# Substitutions in a minibinder against a bacterial BolA/YrbA family protein

The target is a bacterial BolA/YrbA family protein: MAVFKESRSHRSLKDRSSCPVPMSHAALEARLVAAFPDSEIVLTDLVGDNDHWKARIVSPAFKGLPRVRQHQLVNRALADVLGGTLHALALETAAPAE

The starting minibinder is: SRIRRIFEEIRRRAYEVFGKERGDELLRRIRERAEELVREGKEEAAYQALEYILELLEEVRDPEDFELVDEVAELTFRYYANLFQ

Predicted structure:
Amino acid sequence: MAVFKESRSHRSLKDRSSCPVPMSHAALEARLVAAFPDSEIVLTDLVGDNDHWKARIVSPAFKGLPRVRQHQLVNRALADVLGGTLHALALETAAPAE
Amino acid sequence: SRIRRIFEEIRRRAYEVFGKERGDELLRRIRERAEELVREGKEEAAYQALEYILELLEEVRDPEDFELVDEVAELTFRYYANLFQ
């Protein structure tokens, strides 16, 4: 959940669609597993607040790509869930060893 | 200093991939963030961020990736700044 972008949750139940809802560890991990099959995925809640995450992803989808492109693939897979904010998610990506 | 030396390596690689104009733009942003961290007493975080950015740049071959490199560099400074505090 973005600290400065959260609107008041008690304004109206009908207006909740404009507020991003933070994902649990399990939900975020499931999303990553679906987006990167046959991959090693370790998702860590860095401070225990469901707001600061580190994801380590080793995926065959990253073969031949520089890390900036690997990160792009992850950001695209998560854009519809995290609202596009990256200050709450640190990435460590690699292709699997030969 | 090790920070000045790594800036020179980043500049050389950025010029090689993106040319002088784009390379200077990237370097200006990177220098500003690194100097901010040093002023905050976080010199090790600045150095680690710069070293990681150089590693990323050495992998980049396509000048069309300039915006991705610029974006990832910003995230790298954010990551290392939080890692040391």

Every structure and every effect on binding described here comes from computation, not from measurement.

1. The binder is changed by I to V at position 6, in helix 1, and L to Q at position 75, in helix 4. What follows for predicted binding is enhancement. The starting design cannot be placed reliably on the target, whereas this variant can. Its Q75 forms a hydrogen bond with target N75, which a leucine side chain cannot do, while V6 makes no lasting contact. Although that points to position 75, the two effects are not separated. This variant becomes the template, the design on which further substitutions are made.

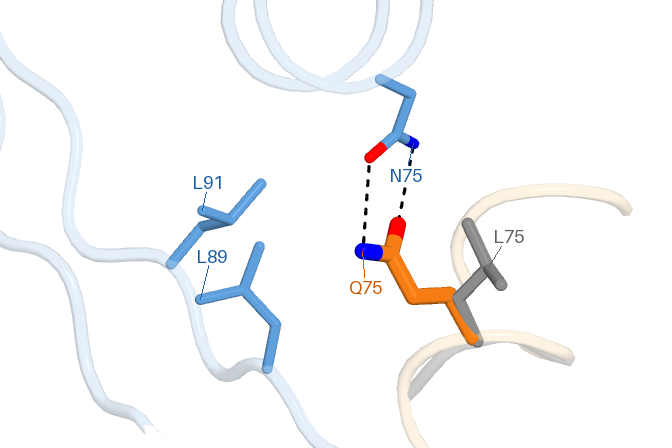
L to Q at position 75 near target N75, L89 and L91, with the old binder laid onto the new pose, the old side chain gray, the new one orange and target residues blue. Dashes in these pictures mark polar contacts in a single prediction; a bond that most other predictions lack is treated as absent in the text.

2. According to the prediction, E to D at position 59, in helix 3, with L to V at position 68, in helix 4, makes the binder no better or worse at holding the target. The shorter D59 keeps the salt bridge to target R67 and the hydrogen bond to its backbone, but leans on target P66 instead of R67. Binder V68 meets target V68, R69 and Q72, as leucine does. Elsewhere, binder E71 gains a hydrogen bond and binder Y52 loses one, among other exchanges that may cancel out. The template stays.

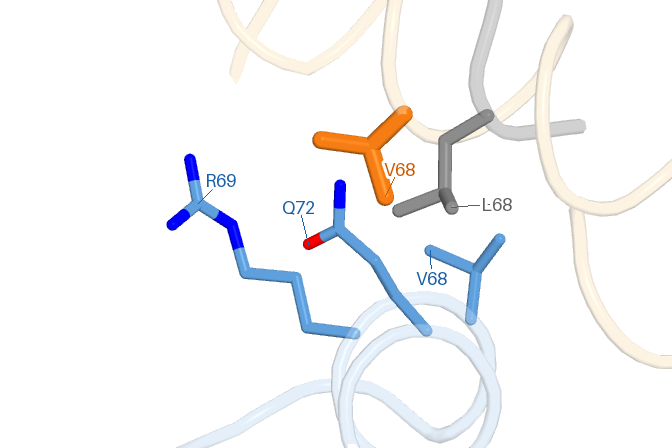
L to V at position 68, with target V68, R69 and Q72.

3. What E to G at position 55, in helix 3, and Y to M at position 79, in helix 4, do to modelled binding is strengthen it greatly. Glycine gives up a salt bridge and packing with target R67 but keeps the backbone hydrogen bond. Where tyrosine lies against target L46, A88 and A90, methionine reaches L82, H87 and L89, a largely nonpolar patch that its flexible chain may fit better. Binder E71 also engages target Q72 and R76, although binder Q75 loses its hydrogen bond. Neither substitution can be credited alone, and both enter the template.

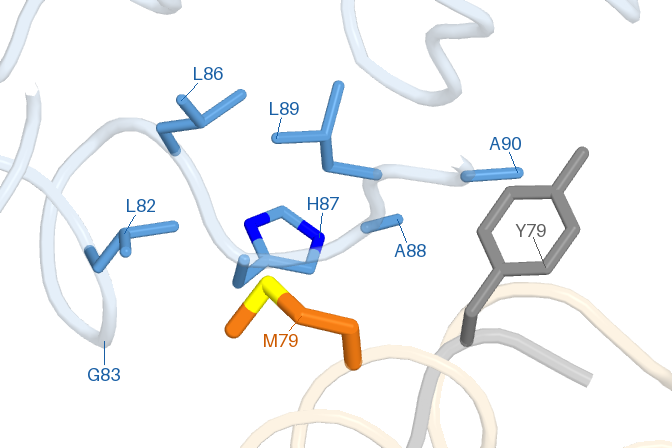
Y to M at position 79, with target residues including L82, H87, A88, L89 and A90.

4. The variant with L to Y at position 68 and Q to N at position 75 is expected to lose affinity for the target. Binder Y68 still touches target R69 and Q72 but no longer V68, and the shortened side chain at position 75 stops reaching target L82. Binder E71 also loses its hydrogen bond to target Q72. Each substitution forfeits a nonpolar neighbor, so either could be responsible. Neither is kept.

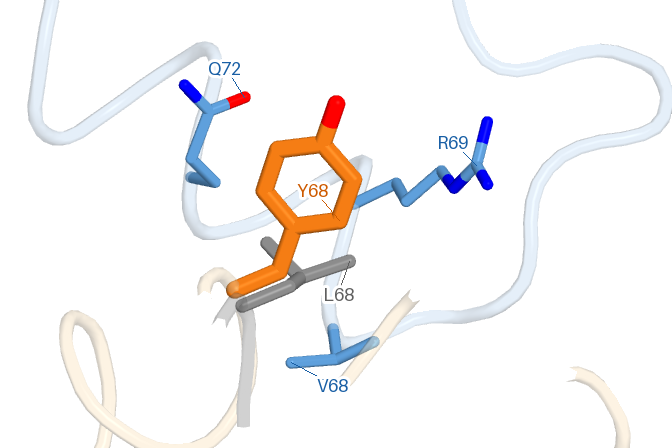
L to Y at position 68, with target V68, R69 and Q72.

5. The binder is changed by L to T at position 56, in helix 3, and E to N at position 71, in helix 4. What follows for predicted binding is severe impairment, with no dependable model of the complex. In the template, L56 rests against target R67, V68 and H71, while E71 hydrogen-bonds to target Q72 and pairs with the positive charge of R76. Threonine offers less nonpolar surface, asparagine has no charge, and both suit helices less well, any of which might matter. The template is unchanged.

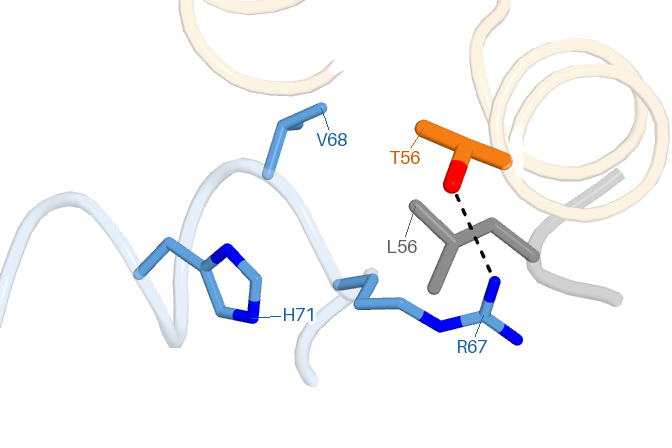
L to T at position 56, with target R67, V68 and H71.

6. According to the prediction, L to I at position 83, in helix 4, makes the binder worse at holding the target. Leucine nestles among target H52, A88, L89 and A90, whereas isoleucine meets only L46. Farther away, binder E71 loses its links to target Q72 and R76. Isoleucine is the same size as leucine but branches nearer the backbone, so shape seems to matter here, perhaps by shifting how the whole binder sits. The template keeps L83.

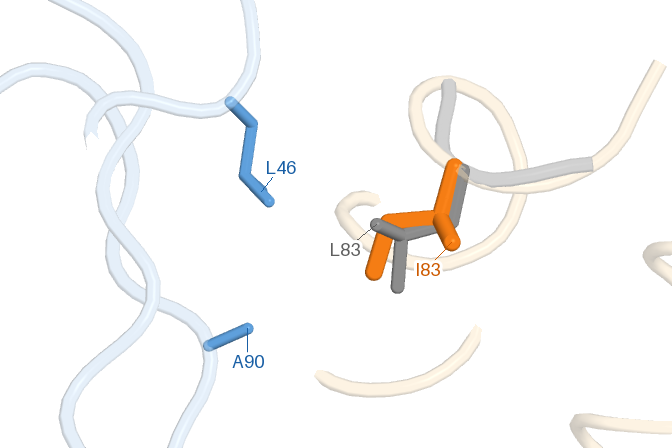
L to I at position 83 near target L46 and A90, with the old binder laid onto the new pose.

7. What Q to V at position 75 does to computed binding is strengthen it. In the template, glutamine lies against target N75 and L82 without a hydrogen bond, and valine touches only N75. The contacts alone do not explain the gain. One possibility is that valine avoids the cost of partly burying an amide that has no partner. V75 joins the template.

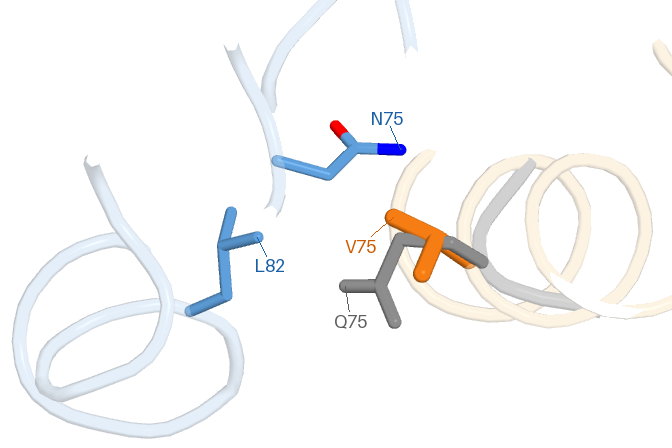
Q to V at position 75, with target N75 and L82.

8. The variant with D to N at position 65, in a binder loop, is predicted to keep roughly the affinity of the template. Aspartate forms a salt bridge with target R69, while neutral asparagine finds no stable partner. The bridge apparently contributes little, as is common for charge pairs that compete with water. The template retains D65.

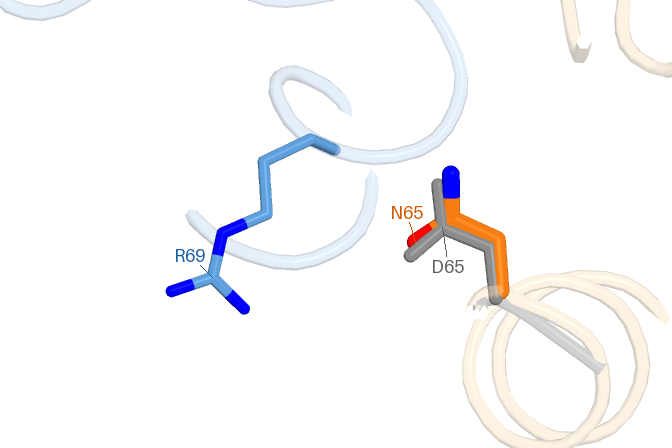
D to N at position 65, with target R69.

9. The binder is changed by E to G at position 71 and Y to L at position 80, both in helix 4. What follows for modelled binding is impairment. Glycine loses the glutamate's hydrogen bond and packing with target Q72, along with its salt bridge to R76, and it may loosen the helix. Binder Y52 also loses its hydrogen bond to target H71. Since L80 touches target A90 just as tyrosine does, position 71 is the likelier cause, though it is not tested alone. Both substitutions are dropped.

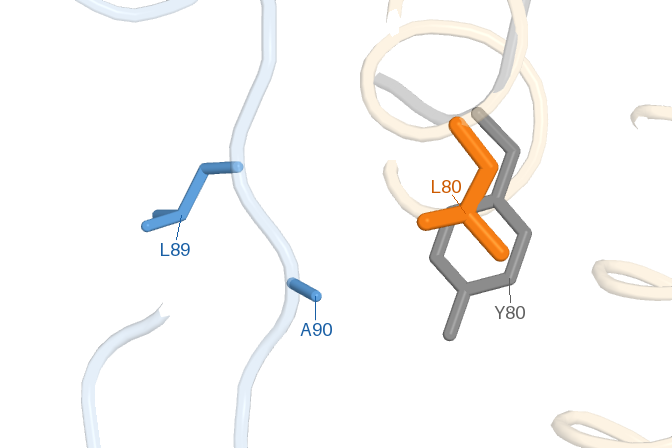
Y to L at position 80, with target L89 and A90.

10. According to the prediction, E to K at position 59, with R to M at position 78 in helix 4, makes the binder far worse at holding the target. No trustworthy bound arrangement emerges. The template's E59 holds target R67 through a salt bridge, packing and a hydrogen bond to its backbone, whereas R78 only grazes target L82 and G83. Lysine would set one positive charge beside another. Repulsion is thus a plausible explanation, consistent with aspartate being tolerated in variant 2. The template stands.

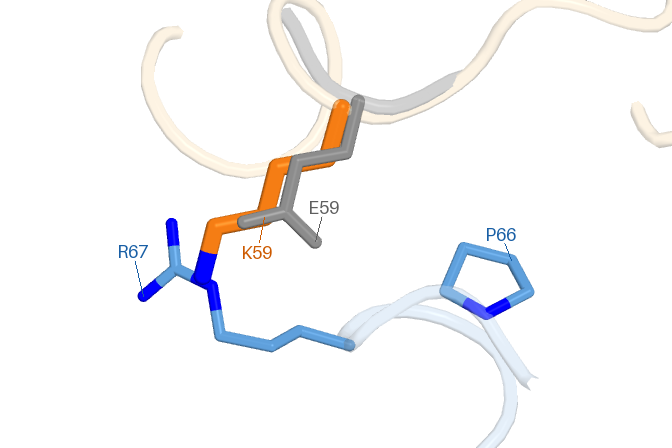
E to K at position 59 near target P66 and R67, with the variant laid onto the template's pose.

11. What E to R at position 8, in helix 1, and L to V at position 68 do to predicted binding is strengthen it. Position 8 has no persistent contact with the target before or after. Binder V68 keeps leucine's partners, target V68, R69 and Q72, and its neighbor V69 now meets target V68. That added contact also appears in variants 2 and 4, which bring no improvement, so it hardly explains the gain. An indirect effect of R8 remains possible. Both substitutions pass into the template.

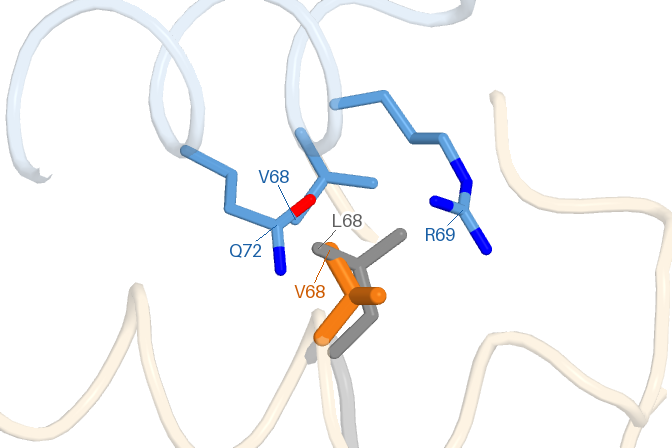
L to V at position 68, beside target V68, R69 and Q72.

12. The variant with M to Q at position 79 is expected to lose affinity for the target. Methionine fits against target L82, H87, A88 and L89. Glutamine, of similar length, gains a hydrogen bond to the backbone of L89 but packs only against L82 and A88. This suggests that broad nonpolar contact is worth more here than an added hydrogen bond. M79 stays in the template.

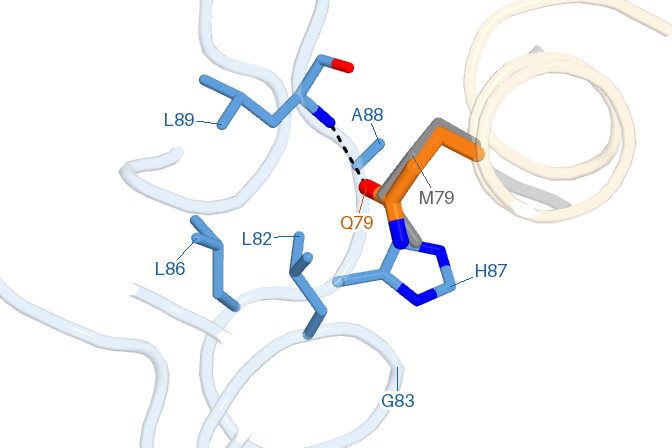
M to Q at position 79, with target residues including L82, H87, A88 and L89.

13. The binder is changed by V to T at position 72, in helix 4, and R to K at position 78. What follows for computed binding is severe impairment. Valine sits among target V68, H71 and Q72, while threonine retains only V68, and binder L56 slips from target H71 toward V68. Position 78 is marginal either way, with lysine just brushing target H87. The likelier problem is that threonine puts a hydroxyl where valine has a well-enclosed methyl group. Neither substitution is carried forward.

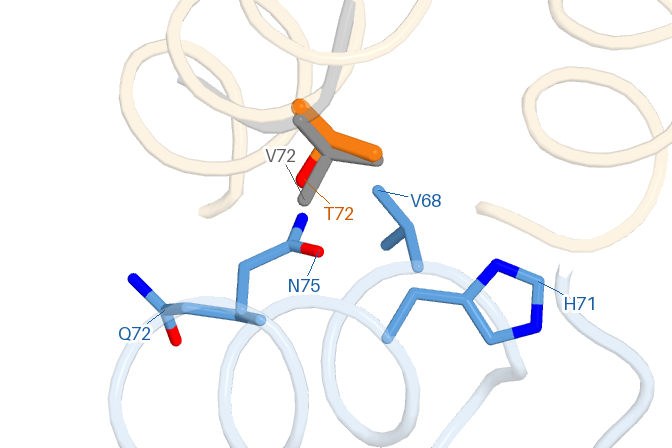
V to T at position 72, with target V68, H71, Q72 and N75.

14. According to the prediction, R to K at position 78 with M to Q at position 79 makes the binder worse at holding the target. Lysine loses arginine's faint contacts with target L82, G83 and H87, and Q79 again trades packing for a hydrogen bond to the backbone of target L89. The outcome resembles that of Q79 alone, which suggests that K78 costs little and that T72 drives the large loss in variant 13. The template remains as it is.

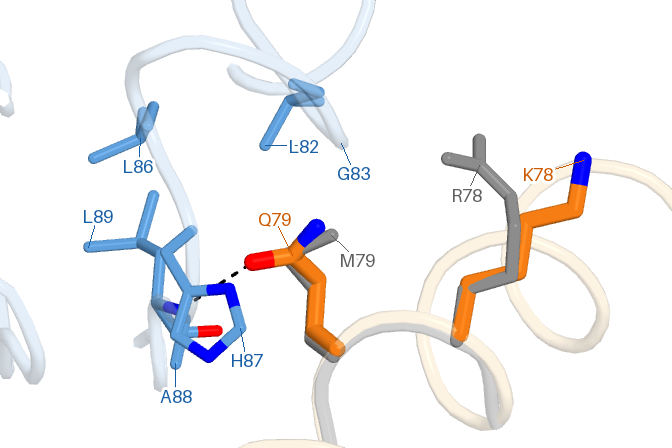
M to Q at position 79 and R to K at position 78, with target residues including L82, G83, H87 and L89.

15. What V to I at position 75 does to modelled binding is leave it about as it is. Isoleucine keeps the contact with target N75 and extends to L82. Glutamine also reaches L82 yet fares worse than valine, so that extra reach seems to bring little. The template keeps V75.

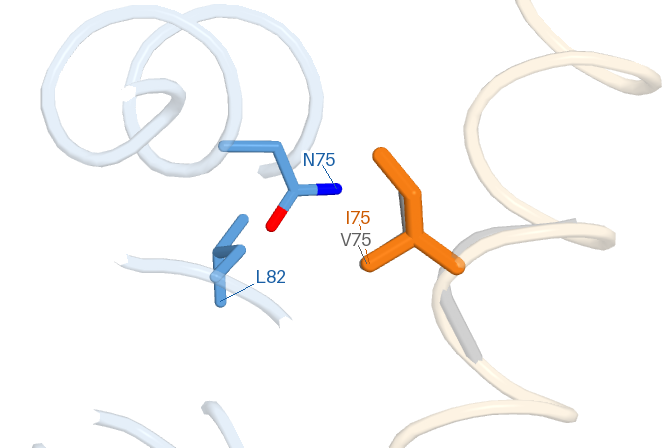
V to I at position 75, with target N75 and L82.

16. The variant with V to F at position 72 and N to R at position 82, both in helix 4, is predicted to lose much of its affinity, and its placement on the target becomes uncertain. The template's V72 is surrounded by target V68, H71 and Q72, where a phenyl ring may not fit. Binder N82 lies against target H87 and A88, hydrogen-bonds to the H87 backbone, and uses its own backbone to bond with target H52. A long, charged arginine could upset that arrangement. Either substitution might account for the loss, and neither is kept.

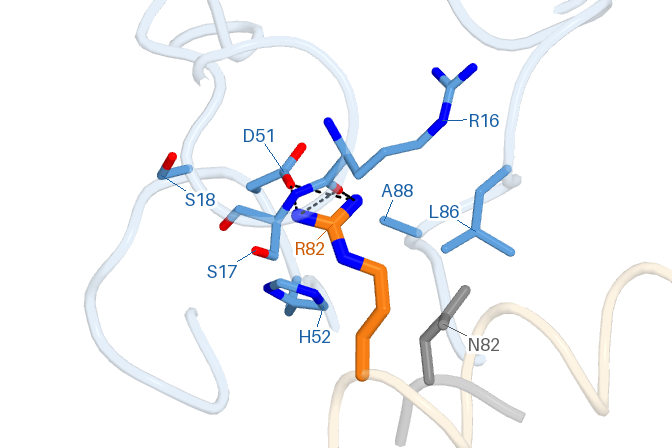
N to R at position 82, with target residues including R16, D51, H52, L86 and A88.

The best design overall is variant 11, which is predicted to bind far better than the start and has a confidently modelled interface. It carries I to V at position 6, E to R at 8, E to G at 55, L to V at 68, L to V at 75 (by way of Q) and Y to M at 79.

Its sequence is: SRIRRVFREIRRRAYEVFGKERGDELLRRIRERAEELVREGKEEAAYQALEYILGLLEEVRDPEDFEVVDEVAEVTFRMYANLFQ

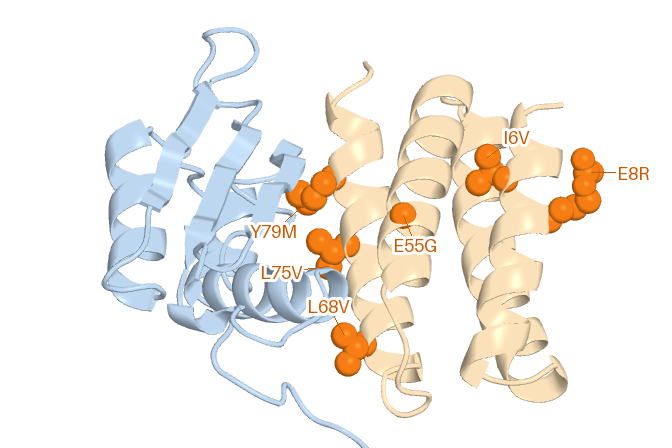
The whole final complex, with the target pale blue, the binder pale orange and the side chains that differ from the start as orange spheres.

For this target, the predictions favor a binder whose helices 3 and 4 present closely fitted nonpolar side chains flanked by acidic ones. The clearest evidence, from single substitutions, supports methionine at position 79 and leucine at 83 against the target surface around A88 and L89, and valine or isoleucine at 75 against target N75. Paired substitutions suggest keeping leucine at 56, valine at 72 and valine or leucine at 68 around target V68. They also point to an acid at 59 for target R67 and glutamate at 71 for target Q72 and R76. Binder Y52 and N82 supply hydrogen bonds to the target backbone, though their individual worth is untested, while the salt bridge from position 65 appears dispensable.

The predictions disfavor glutamine at binder position 79 and isoleucine at 83. With less certainty about the cause, they also argue against a positive charge at 59, loss of the acid at 71, threonine at 56 or 72, aromatic rings at 68 or 72, and arginine at 82.